Designing a nanobody against a Vibrio TetR-type protein

The target is an HTH tetR-type domain-containing protein from Vibrio: MARISAVEKERKKRIYDAVIFNIFINEGWEYITYERLSTELDVRKSTLQGYYPTRAHFSTALQDKVLPLMIEKLNFANKDAFIDSWQQALMEKRFLMVIRMFIGSALSPETSNGTRQSLNHLQREMQRTMSQEEADSAIRAVMGDSMVFIINQ

The starting nanobody, numbered sequentially like the target: QVQLVESGGGLVQAGGSLTLSCVASGRTLSILTMGWFRQAPGKEREFVAAINTIFGGTNYADSVKGRFTISRDDAKNTVYLQMNSLKPEETAVYYCAASVSLTPSTRLEDYDYWGQGTQVTVSS

The predicted pose of the binder on its target:
Amino acid sequence: MARISAVEKERKKRIYDAVIFNIFINEGWEYITYERLSTELDVRKSTLQGYYPTRAHFSTALQDKVLPLMIEKLNFANKDAFIDSWQQALMEKRFLMVIRMFIGSALSPETSNGTRQSLNHLQREMQRTMSQEEADSAIRAVMGDSMVFIINQ
Amino acid sequence: QVQLVESGGGLVQAGGSLTLSCVASGRTLSILTMGWFRQAPGKEREFVAAINTIFGGTNYADSVKGRFTISRDDAKNTVYLQMNSLKPEETAVYYCAASVSLTPSTRLEDYDYWGQGTQVTVSS
């Protein structure tokens, strides 16, 4: 049997994922590096590569954390409330960081599963109070609003 | 690697107030939630309150809602529990806990780090 059990490896991954998320939400994606994590966690880069074989694998640390963060900032009462709350949330650095990540993922040759799952969850939350057509329209509006906001920074 | 140190416990009269603090040190970037549990003599450790350290989402045990307030000072890696209108049955050791999850959970098994506790005694 390996020295580290599957249970212990998963426990460590949960810790490493939390540090990655903390750096992401406070500093941004470009600050997540093997060197930074090695320093913050006091583990060798080779150990980290066993959990995250490439830099792109760091996104697995964010998969289940993004949507709860967005839900806390948004008003799902109706389409107009949703759009208004999104426009206000763009003023917050942490929310904007999440939106930049979504847009970046969409622009890459292979959109991550985490990005697709997050969008699907958001659409389901919206459809609890609005029609599918209203939710789709709102999503298009807020993505446009986000792009214009980012361009004007 | 993460150490949690509680302070602010002591003796207080029923109806009084007390503020507990918990300072996190070490590799604290792993901490996404902090909270408080308590254990009275001969009883199970029970949830009191927790706070998400990113957006400030809170969760409180029903028995303390409206009387206790959890808050965090981001700059000091410190969480506070303001306890008002204290009752004798709230006499317990209060433990600080921290989690790598964003969810301010009520379950002990969801917390990854624990302090040594601070005694609160509420006299009748």

Every structure and binding effect described here is a computational prediction, not a measurement.

1. Q: With isoleucine in place of the binder's Val100 and glutamate in place of its Tyr113, is binding tighter or looser than for the baseline, the best design so far? A: Far looser, by prediction. In CDR3, Val100 rests against the target's Arg14, Ile15 and Ala18, while Tyr113 grazes Ile15. The variant has no reliable pose, so the cause is unclear. The starting design remains the baseline.

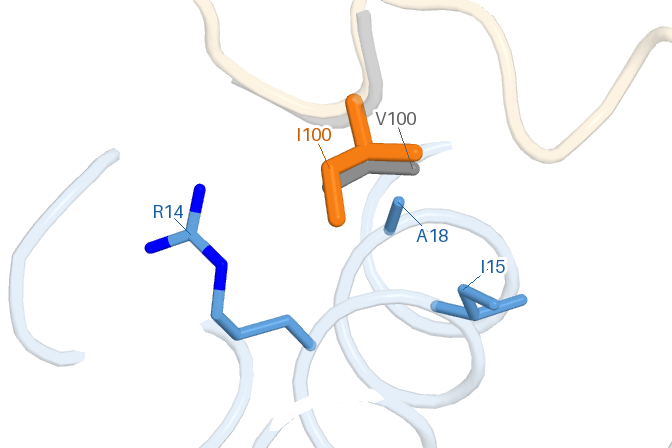
Isoleucine in place of Val100 near Arg14, Ile15 and Ala18, with the old side chain gray, the new orange and target residues blue. Throughout, dashed lines are the polar contacts of just the one model drawn; the text follows the consensus of the predictions, so the two can differ.

2. Q: If phenylalanine in place of Leu32, tyrosine in place of Ile54 and serine in place of Tyr113 were the only differences, would binding stay the same? A: No, it is predicted to fall sharply. Leu32 in CDR1 and Ile54 in CDR2 both lean on the target's Phe21, where added rings may not fit. Without a dependable pose, that remains an inference. None is kept.

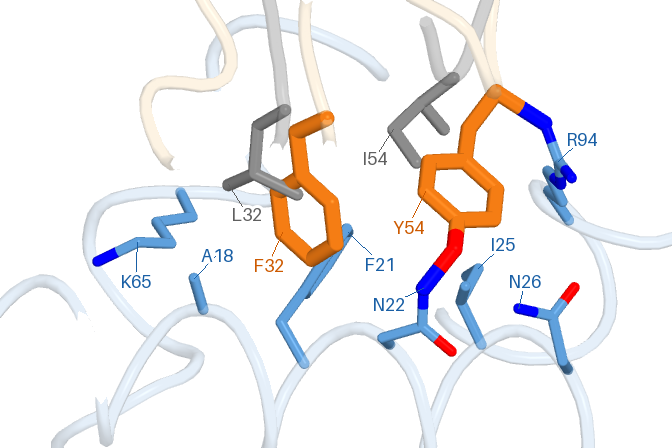
Tyrosine in place of Ile54 and phenylalanine in place of Leu32, near the target's Phe21, Ile25 and Lys65.

3. Q: Is binding worse or better with threonine in place of Leu29, tyrosine in place of Ser30 and asparagine in place of Phe55? A: Much worse, as modelled. Leu29 lies against the target's Val19, Asn22 and Glu40, and Phe55 against Leu69, Lys73 and Arg94. Smaller polar residues could weaken both patches, while tyrosine adds bulk where Ser30 hardly touches. The pose is uncertain, and the baseline stands.

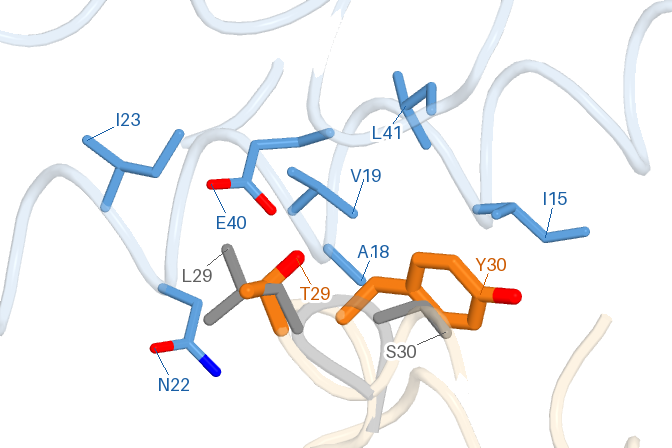
Tyrosine in place of Ser30 and threonine in place of Leu29, overlaid on the earlier pose near the target's Val19 and Asn22.

4. Q: Is binding lost with glycine in place of Ser30 and serine in place of Asp112? A: Yes, predicted binding declines. Glycine still brushes the target's Ala18 and Val19, but neutral serine gives up Asp112's salt bridge to the target's Arg14. That may contribute, despite a new hydrogen bond from the binder's Arg27 to the target's Thr39 backbone. Both are dropped.

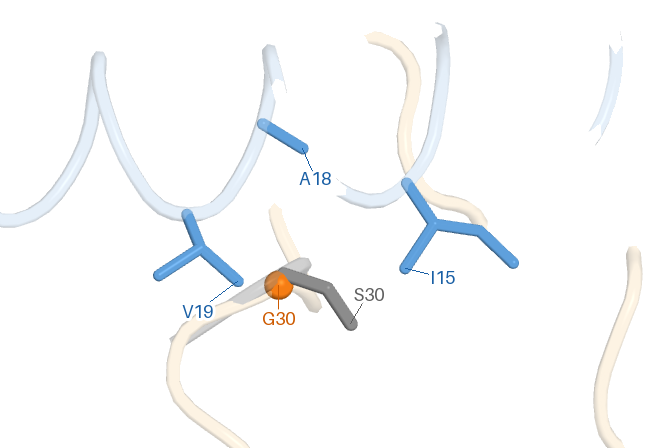
Glycine in place of Ser30, beside the target's Ile15, Ala18 and Val19.

5. Q: Does the variant with phenylalanine in place of Arg27 and asparagine in place of Ser30 bind more tightly or more loosely? A: Far more loosely, the calculation suggests. Arg27 forms a salt bridge with the target's Asp42, which an uncharged ring cannot do. No clear pose emerges to separate the two replacements, and neither is kept.

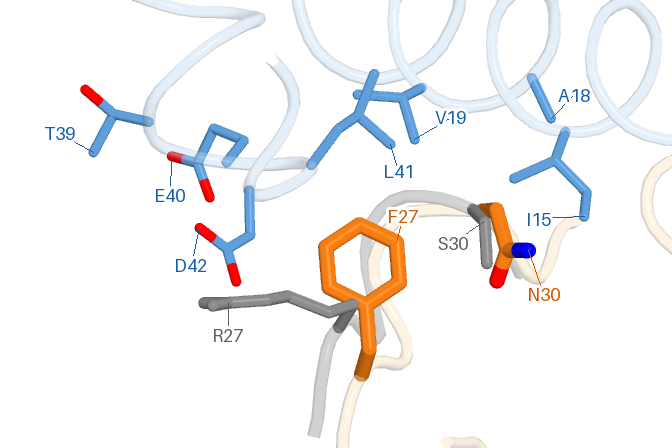
Phenylalanine in place of Arg27 and asparagine in place of Ser30, near the target's Val19 and Asp42.

6. Q: With valine in place of Ile54 and histidine in place of Gly56, would binding remain the same? A: No, it is expected to increase. Valine keeps the backbone hydrogen bond to the target's Arg94 and now packs against Leu69 instead of Phe21, Ile25 and Arg94. Histidine grazes the target's Glu72, where glycine had no steady contact. The binder's Ile31 gains a backbone hydrogen bond to the target's Asn22, while its Leu102 leaves Phe21. The shorter side chain may let CDR2 settle differently, though neither replacement is tested alone. This becomes the baseline.

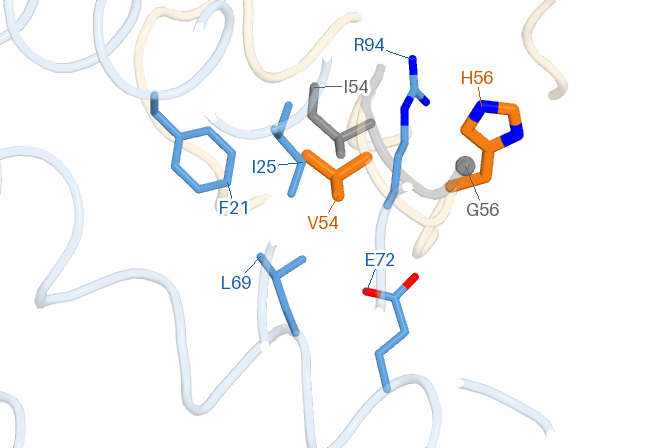
Valine in place of Ile54 and histidine in place of Gly56, near the target's Leu69, Glu72 and Arg94.

7. Q: Is binding worse or better with phenylalanine in place of Arg27 and leucine in place of Ser101? A: Far worse, by prediction. Arg27 now rests on the target's Leu41, and the ring adds Val19 and Glu40, so more contact need not help. Leucine, like serine, finds no steady partner, and the binder's Asp112 loses its salt bridge to Arg14. The baseline is unchanged.

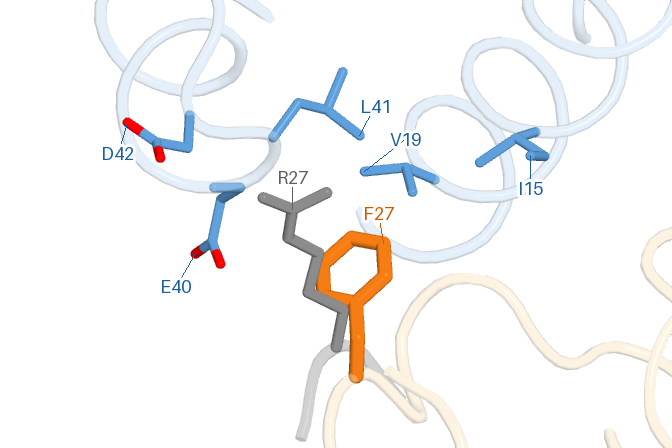
Phenylalanine in place of Arg27, near the target's Val19, Glu40 and Leu41.

8. Q: Is binding lost with tryptophan in place of Val54 and aspartate in place of Leu102? A: Yes, modelled binding drops steeply. Both original residues touch the target's Leu69, and Leu102 also meets Lys65. Tryptophan may crowd this patch, and aspartate would put a charge against nonpolar surface. No trustworthy pose confirms either idea, and both are discarded.

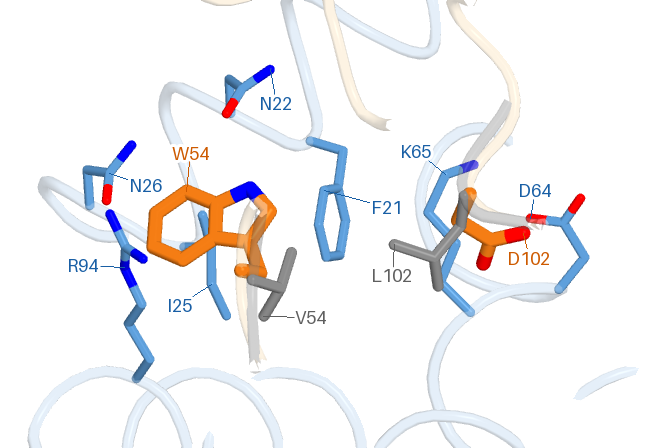
Tryptophan in place of Val54 and aspartate in place of Leu102, overlaid on the earlier pose near the target's Phe21 and Lys65.

9. Q: Do leucine in place of Val54 and aspartate in place of Gly57 tighten or loosen binding? A: They are predicted to loosen it greatly. The backbone of Gly57 hydrogen-bonds to the target's Glu72, which might repel an aspartate. Leucine also reshapes the contact with Leu69, but the variant cannot be placed with confidence. Neither carries forward.

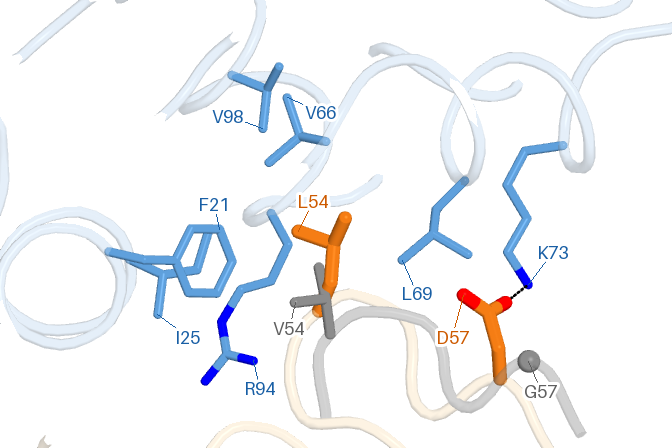
Leucine in place of Val54 and aspartate in place of Gly57, near the target's Phe21, Leu69 and Arg94.

10. Q: Would binding stay the same with leucine in place of Gly57 and methionine in place of Val100? A: No, computed binding is much weaker. Methionine keeps valine's target partners, Arg14, Ile15 and Ala18. Leucine presses on the target's Glu72 but loses the backbone hydrogen bond, perhaps because that bond needs a conformation glycine adopts more easily. The baseline holds.

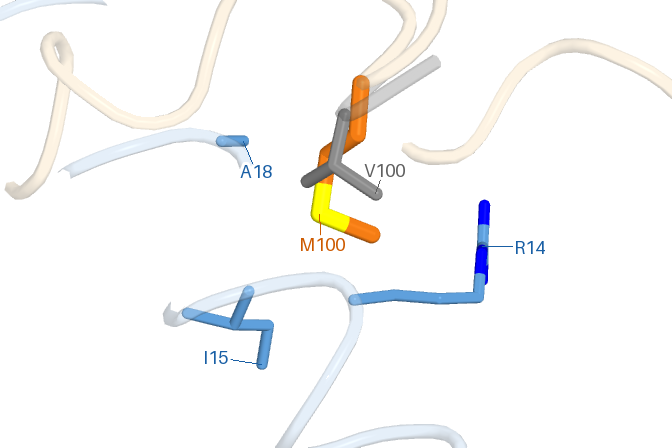
Methionine in place of Val100, beside the target's Arg14, Ile15 and Ala18.

11. Q: Is binding worse or better with proline in place of Ile31 and lysine in place of Leu102? A: Much worse, the model indicates. Proline restricts the backbone where Ile31 bonds to the target's Asn22, and lysine brings a like charge toward the target's Lys65. Either could matter, but the pose is unresolved. Both are set aside.

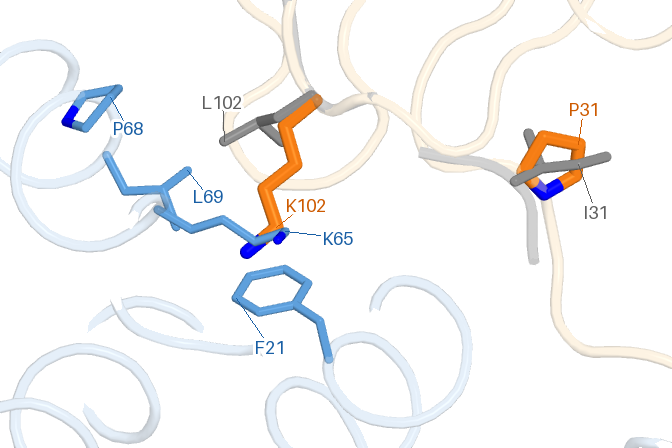
Lysine in place of Leu102 and proline in place of Ile31, overlaid on the earlier pose near the target's Lys65 and Leu69.

12. Q: Is binding lost with leucine in place of Ile31 and threonine in place of Gly57? A: Yes, a large decline is predicted. Backbone hydrogen bonds to the target's Asn22 and Glu72 fade to glancing contacts. The binder's Thr53 and Asp74 also release the target's Arg94, and its Phe55 leaves Phe95, suggesting that CDR2 shifts. Neither replacement stays.

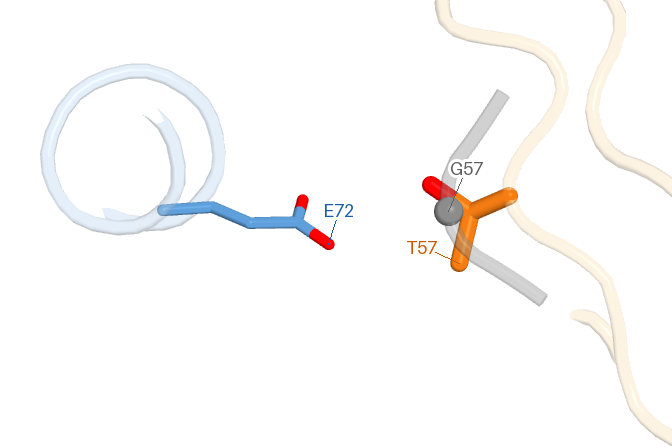
Threonine in place of Gly57, beside the target's Glu72.

13. Q: With tryptophan in place of Phe55 and arginine in place of Val100, is binding tighter or looser? A: Far looser, as computed. Phe55 nestles among the target's Leu69, Glu72, Lys73, Arg94 and Phe95, where a larger ring may not fit. The new arginine might be repelled by the target's Arg14. No convincing pose is found, and the baseline remains.

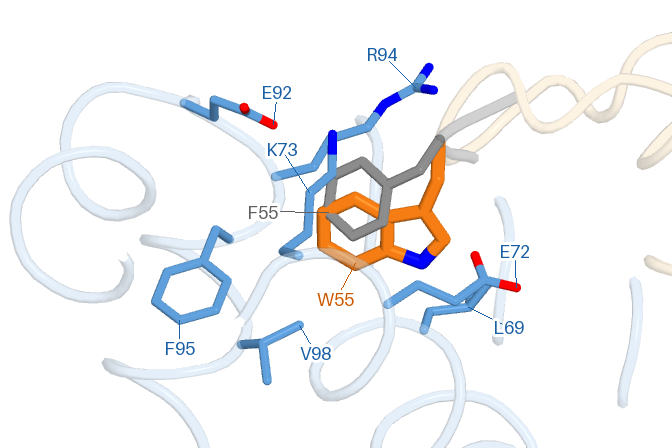
Tryptophan in place of Phe55, near the target's Leu69, Lys73, Arg94 and Phe95.

14. Q: Would binding be unchanged with isoleucine in place of Val54, valine in place of Gly57 and alanine in place of Leu102? A: No, it is expected to decrease. Isoleucine regains the target's Phe21 and Ile25, but valine trades the hydrogen bond with Glu72 for packing, and short alanine loses Lys65 and Leu69. The binder's Ile31 also loses its bond to Asn22. These losses seem to outweigh the gain, and nothing is kept.

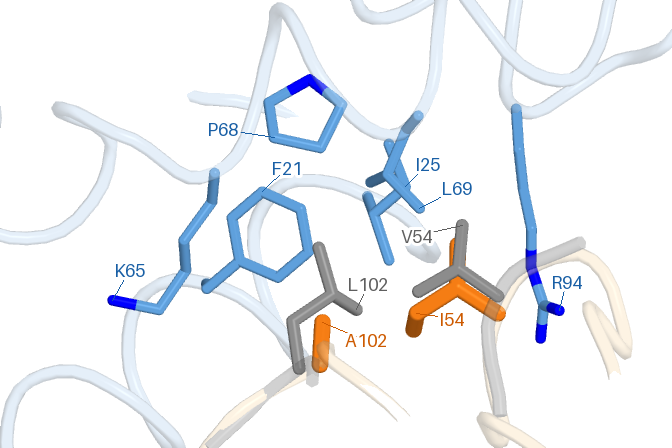
Isoleucine in place of Val54 and alanine in place of Leu102, near the target's Phe21, Lys65 and Leu69.

15. Q: Is binding worse or better with phenylalanine in place of both Arg27 and Leu32? A: Far worse, by prediction. Arg27 touches the target's Leu41, and Leu32 fits among Ala18, Phe21 and Lys65, possibly too snugly for a ring. An uncertain pose leaves the cause open. The baseline stands.

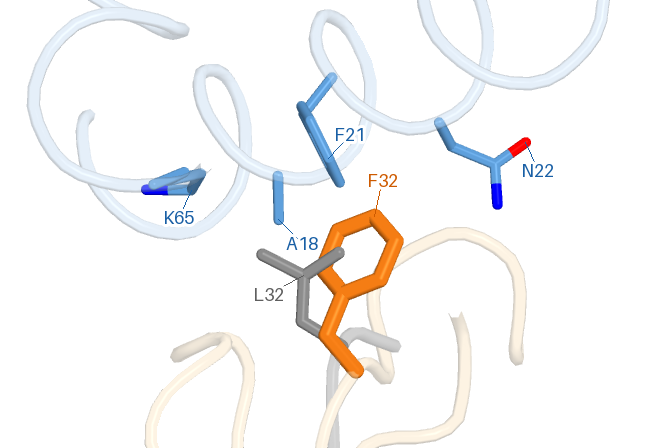
Phenylalanine in place of Leu32, near the target's Ala18, Phe21 and Lys65.

16. Q: Is binding lost with leucine in place of Ser101, leucine in place of Pro104 and glycine in place of Thr106? A: No, predicted binding improves. Leu101 packs against the target's Arg14, which serine did not, while positions 104 and 106 still make no steady contact. The binder's Asp112 loses its salt bridge and its Leu29 stops packing on Asn22. Since Leu101 found no partner in trial 7, the other replacements may help by reshaping CDR3. All three enter the baseline.

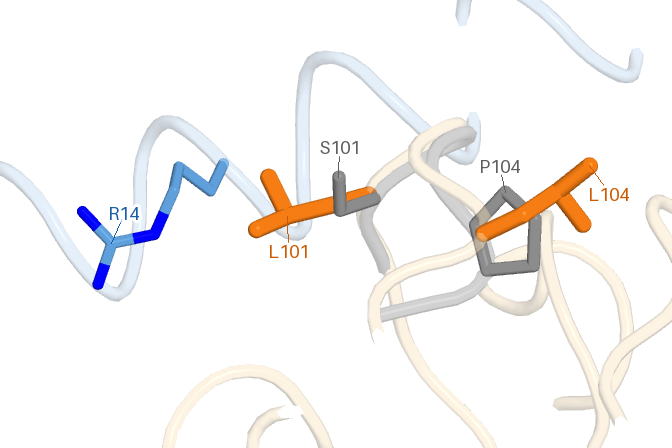
Leucine in place of Ser101 and of Pro104, with the target's Arg14.

17. Q: Do methionine in place of Ile31 and isoleucine in place of Phe55 make binding tighter or looser? A: Much looser, in the model. Isoleucine probably cannot match the flat ring's reach from the target's Leu69 to Phe95, and methionine may disturb the backbone bond to Asn22. The pose is too doubtful to tell. Both are dropped.

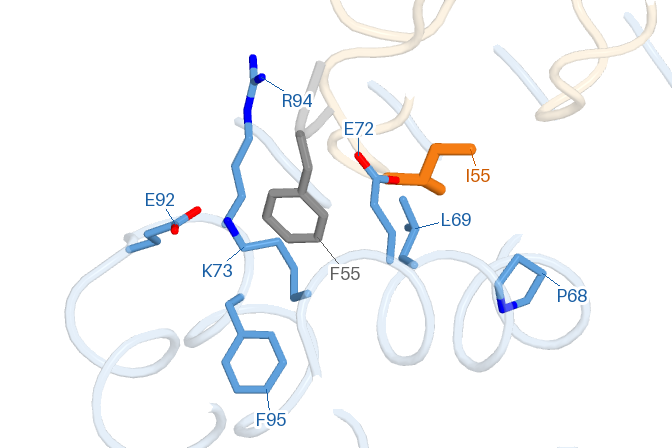
Isoleucine in place of Phe55, overlaid on the earlier pose near the target's Leu69, Arg94 and Phe95.

18. Q: Would binding remain the same with phenylalanine in place of Arg27 and leucine in place of Phe55? A: No, it is predicted to fall steeply. The new ring lies against the target's Val19, Glu40 and Leu41, but forfeits arginine's hydrogen bond to the Leu41 backbone. Leucine keeps the target's Leu69, Lys73 and Arg94 while losing Glu72 and Phe95. Either loss could contribute, and neither replacement is kept.

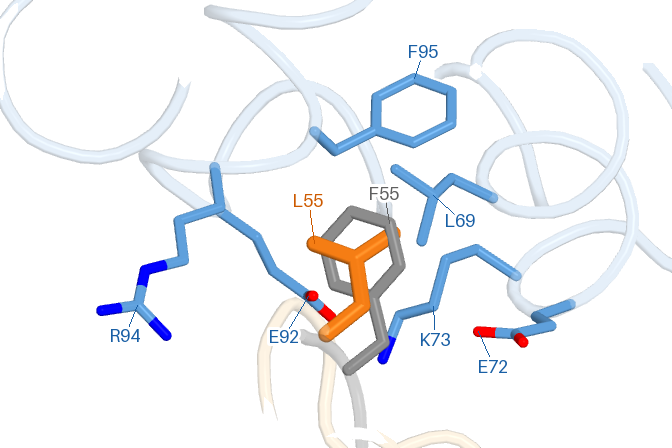
Leucine in place of Phe55, near the target's Leu69, Glu72, Arg94 and Phe95.

The best design, from trial 16, carries Val54, His56, Leu101, Leu104 and Gly106, and is predicted to bind far better than the start: QVQLVESGGGLVQAGGSLTLSCVASGRTLSILTMGWFRQAPGKEREFVAAINTVFHGTNYADSVKGRFTISRDDAKNTVYLQMNSLKPEETAVYYCAASVLLTLSGRLEDYDYWGQGTQVTVSS

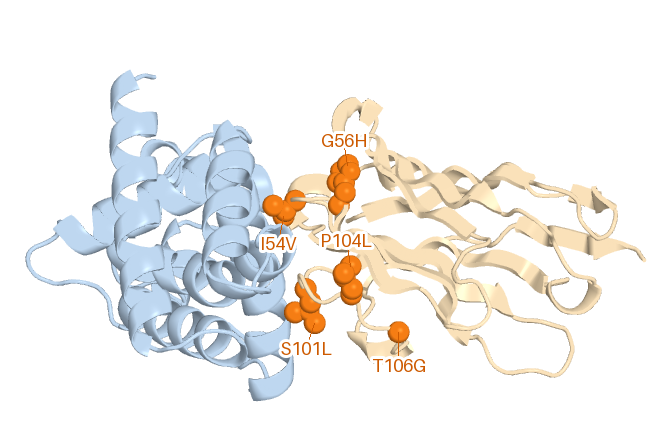
The final complex, with the target pale blue, the binder pale orange and side chains that differ from the start as orange spheres.

The predictions favor a binder that covers the target's helices with well-fitted nonpolar side chains, secured by polar bonds. In CDR1, that means arginine at 27 bonding to the target's Leu41, leucines at 29 and 32 against Val19 and Phe21, and the backbones of Leu29 and Ile31 bonding to Asn22. In CDR2, it means compact valine at 54 against the target's Phe21 and Leu69, and phenylalanine at 55 reaching Phe95. The binder's Asn52 and Gly57 hold the target's Glu72, while Thr53, Val54 and framework Asp74 hold Arg94. In CDR3, aliphatic residues at 100 to 102 cover the target's Arg14, Ile15, Lys65 and Leu69.

Because replacements always come in groups, the warnings are tentative. The predictions disfavor rings at binder positions 27, 32 and 54, charges at 100 and 102, and replacing Ile31, Phe55 or Gly57.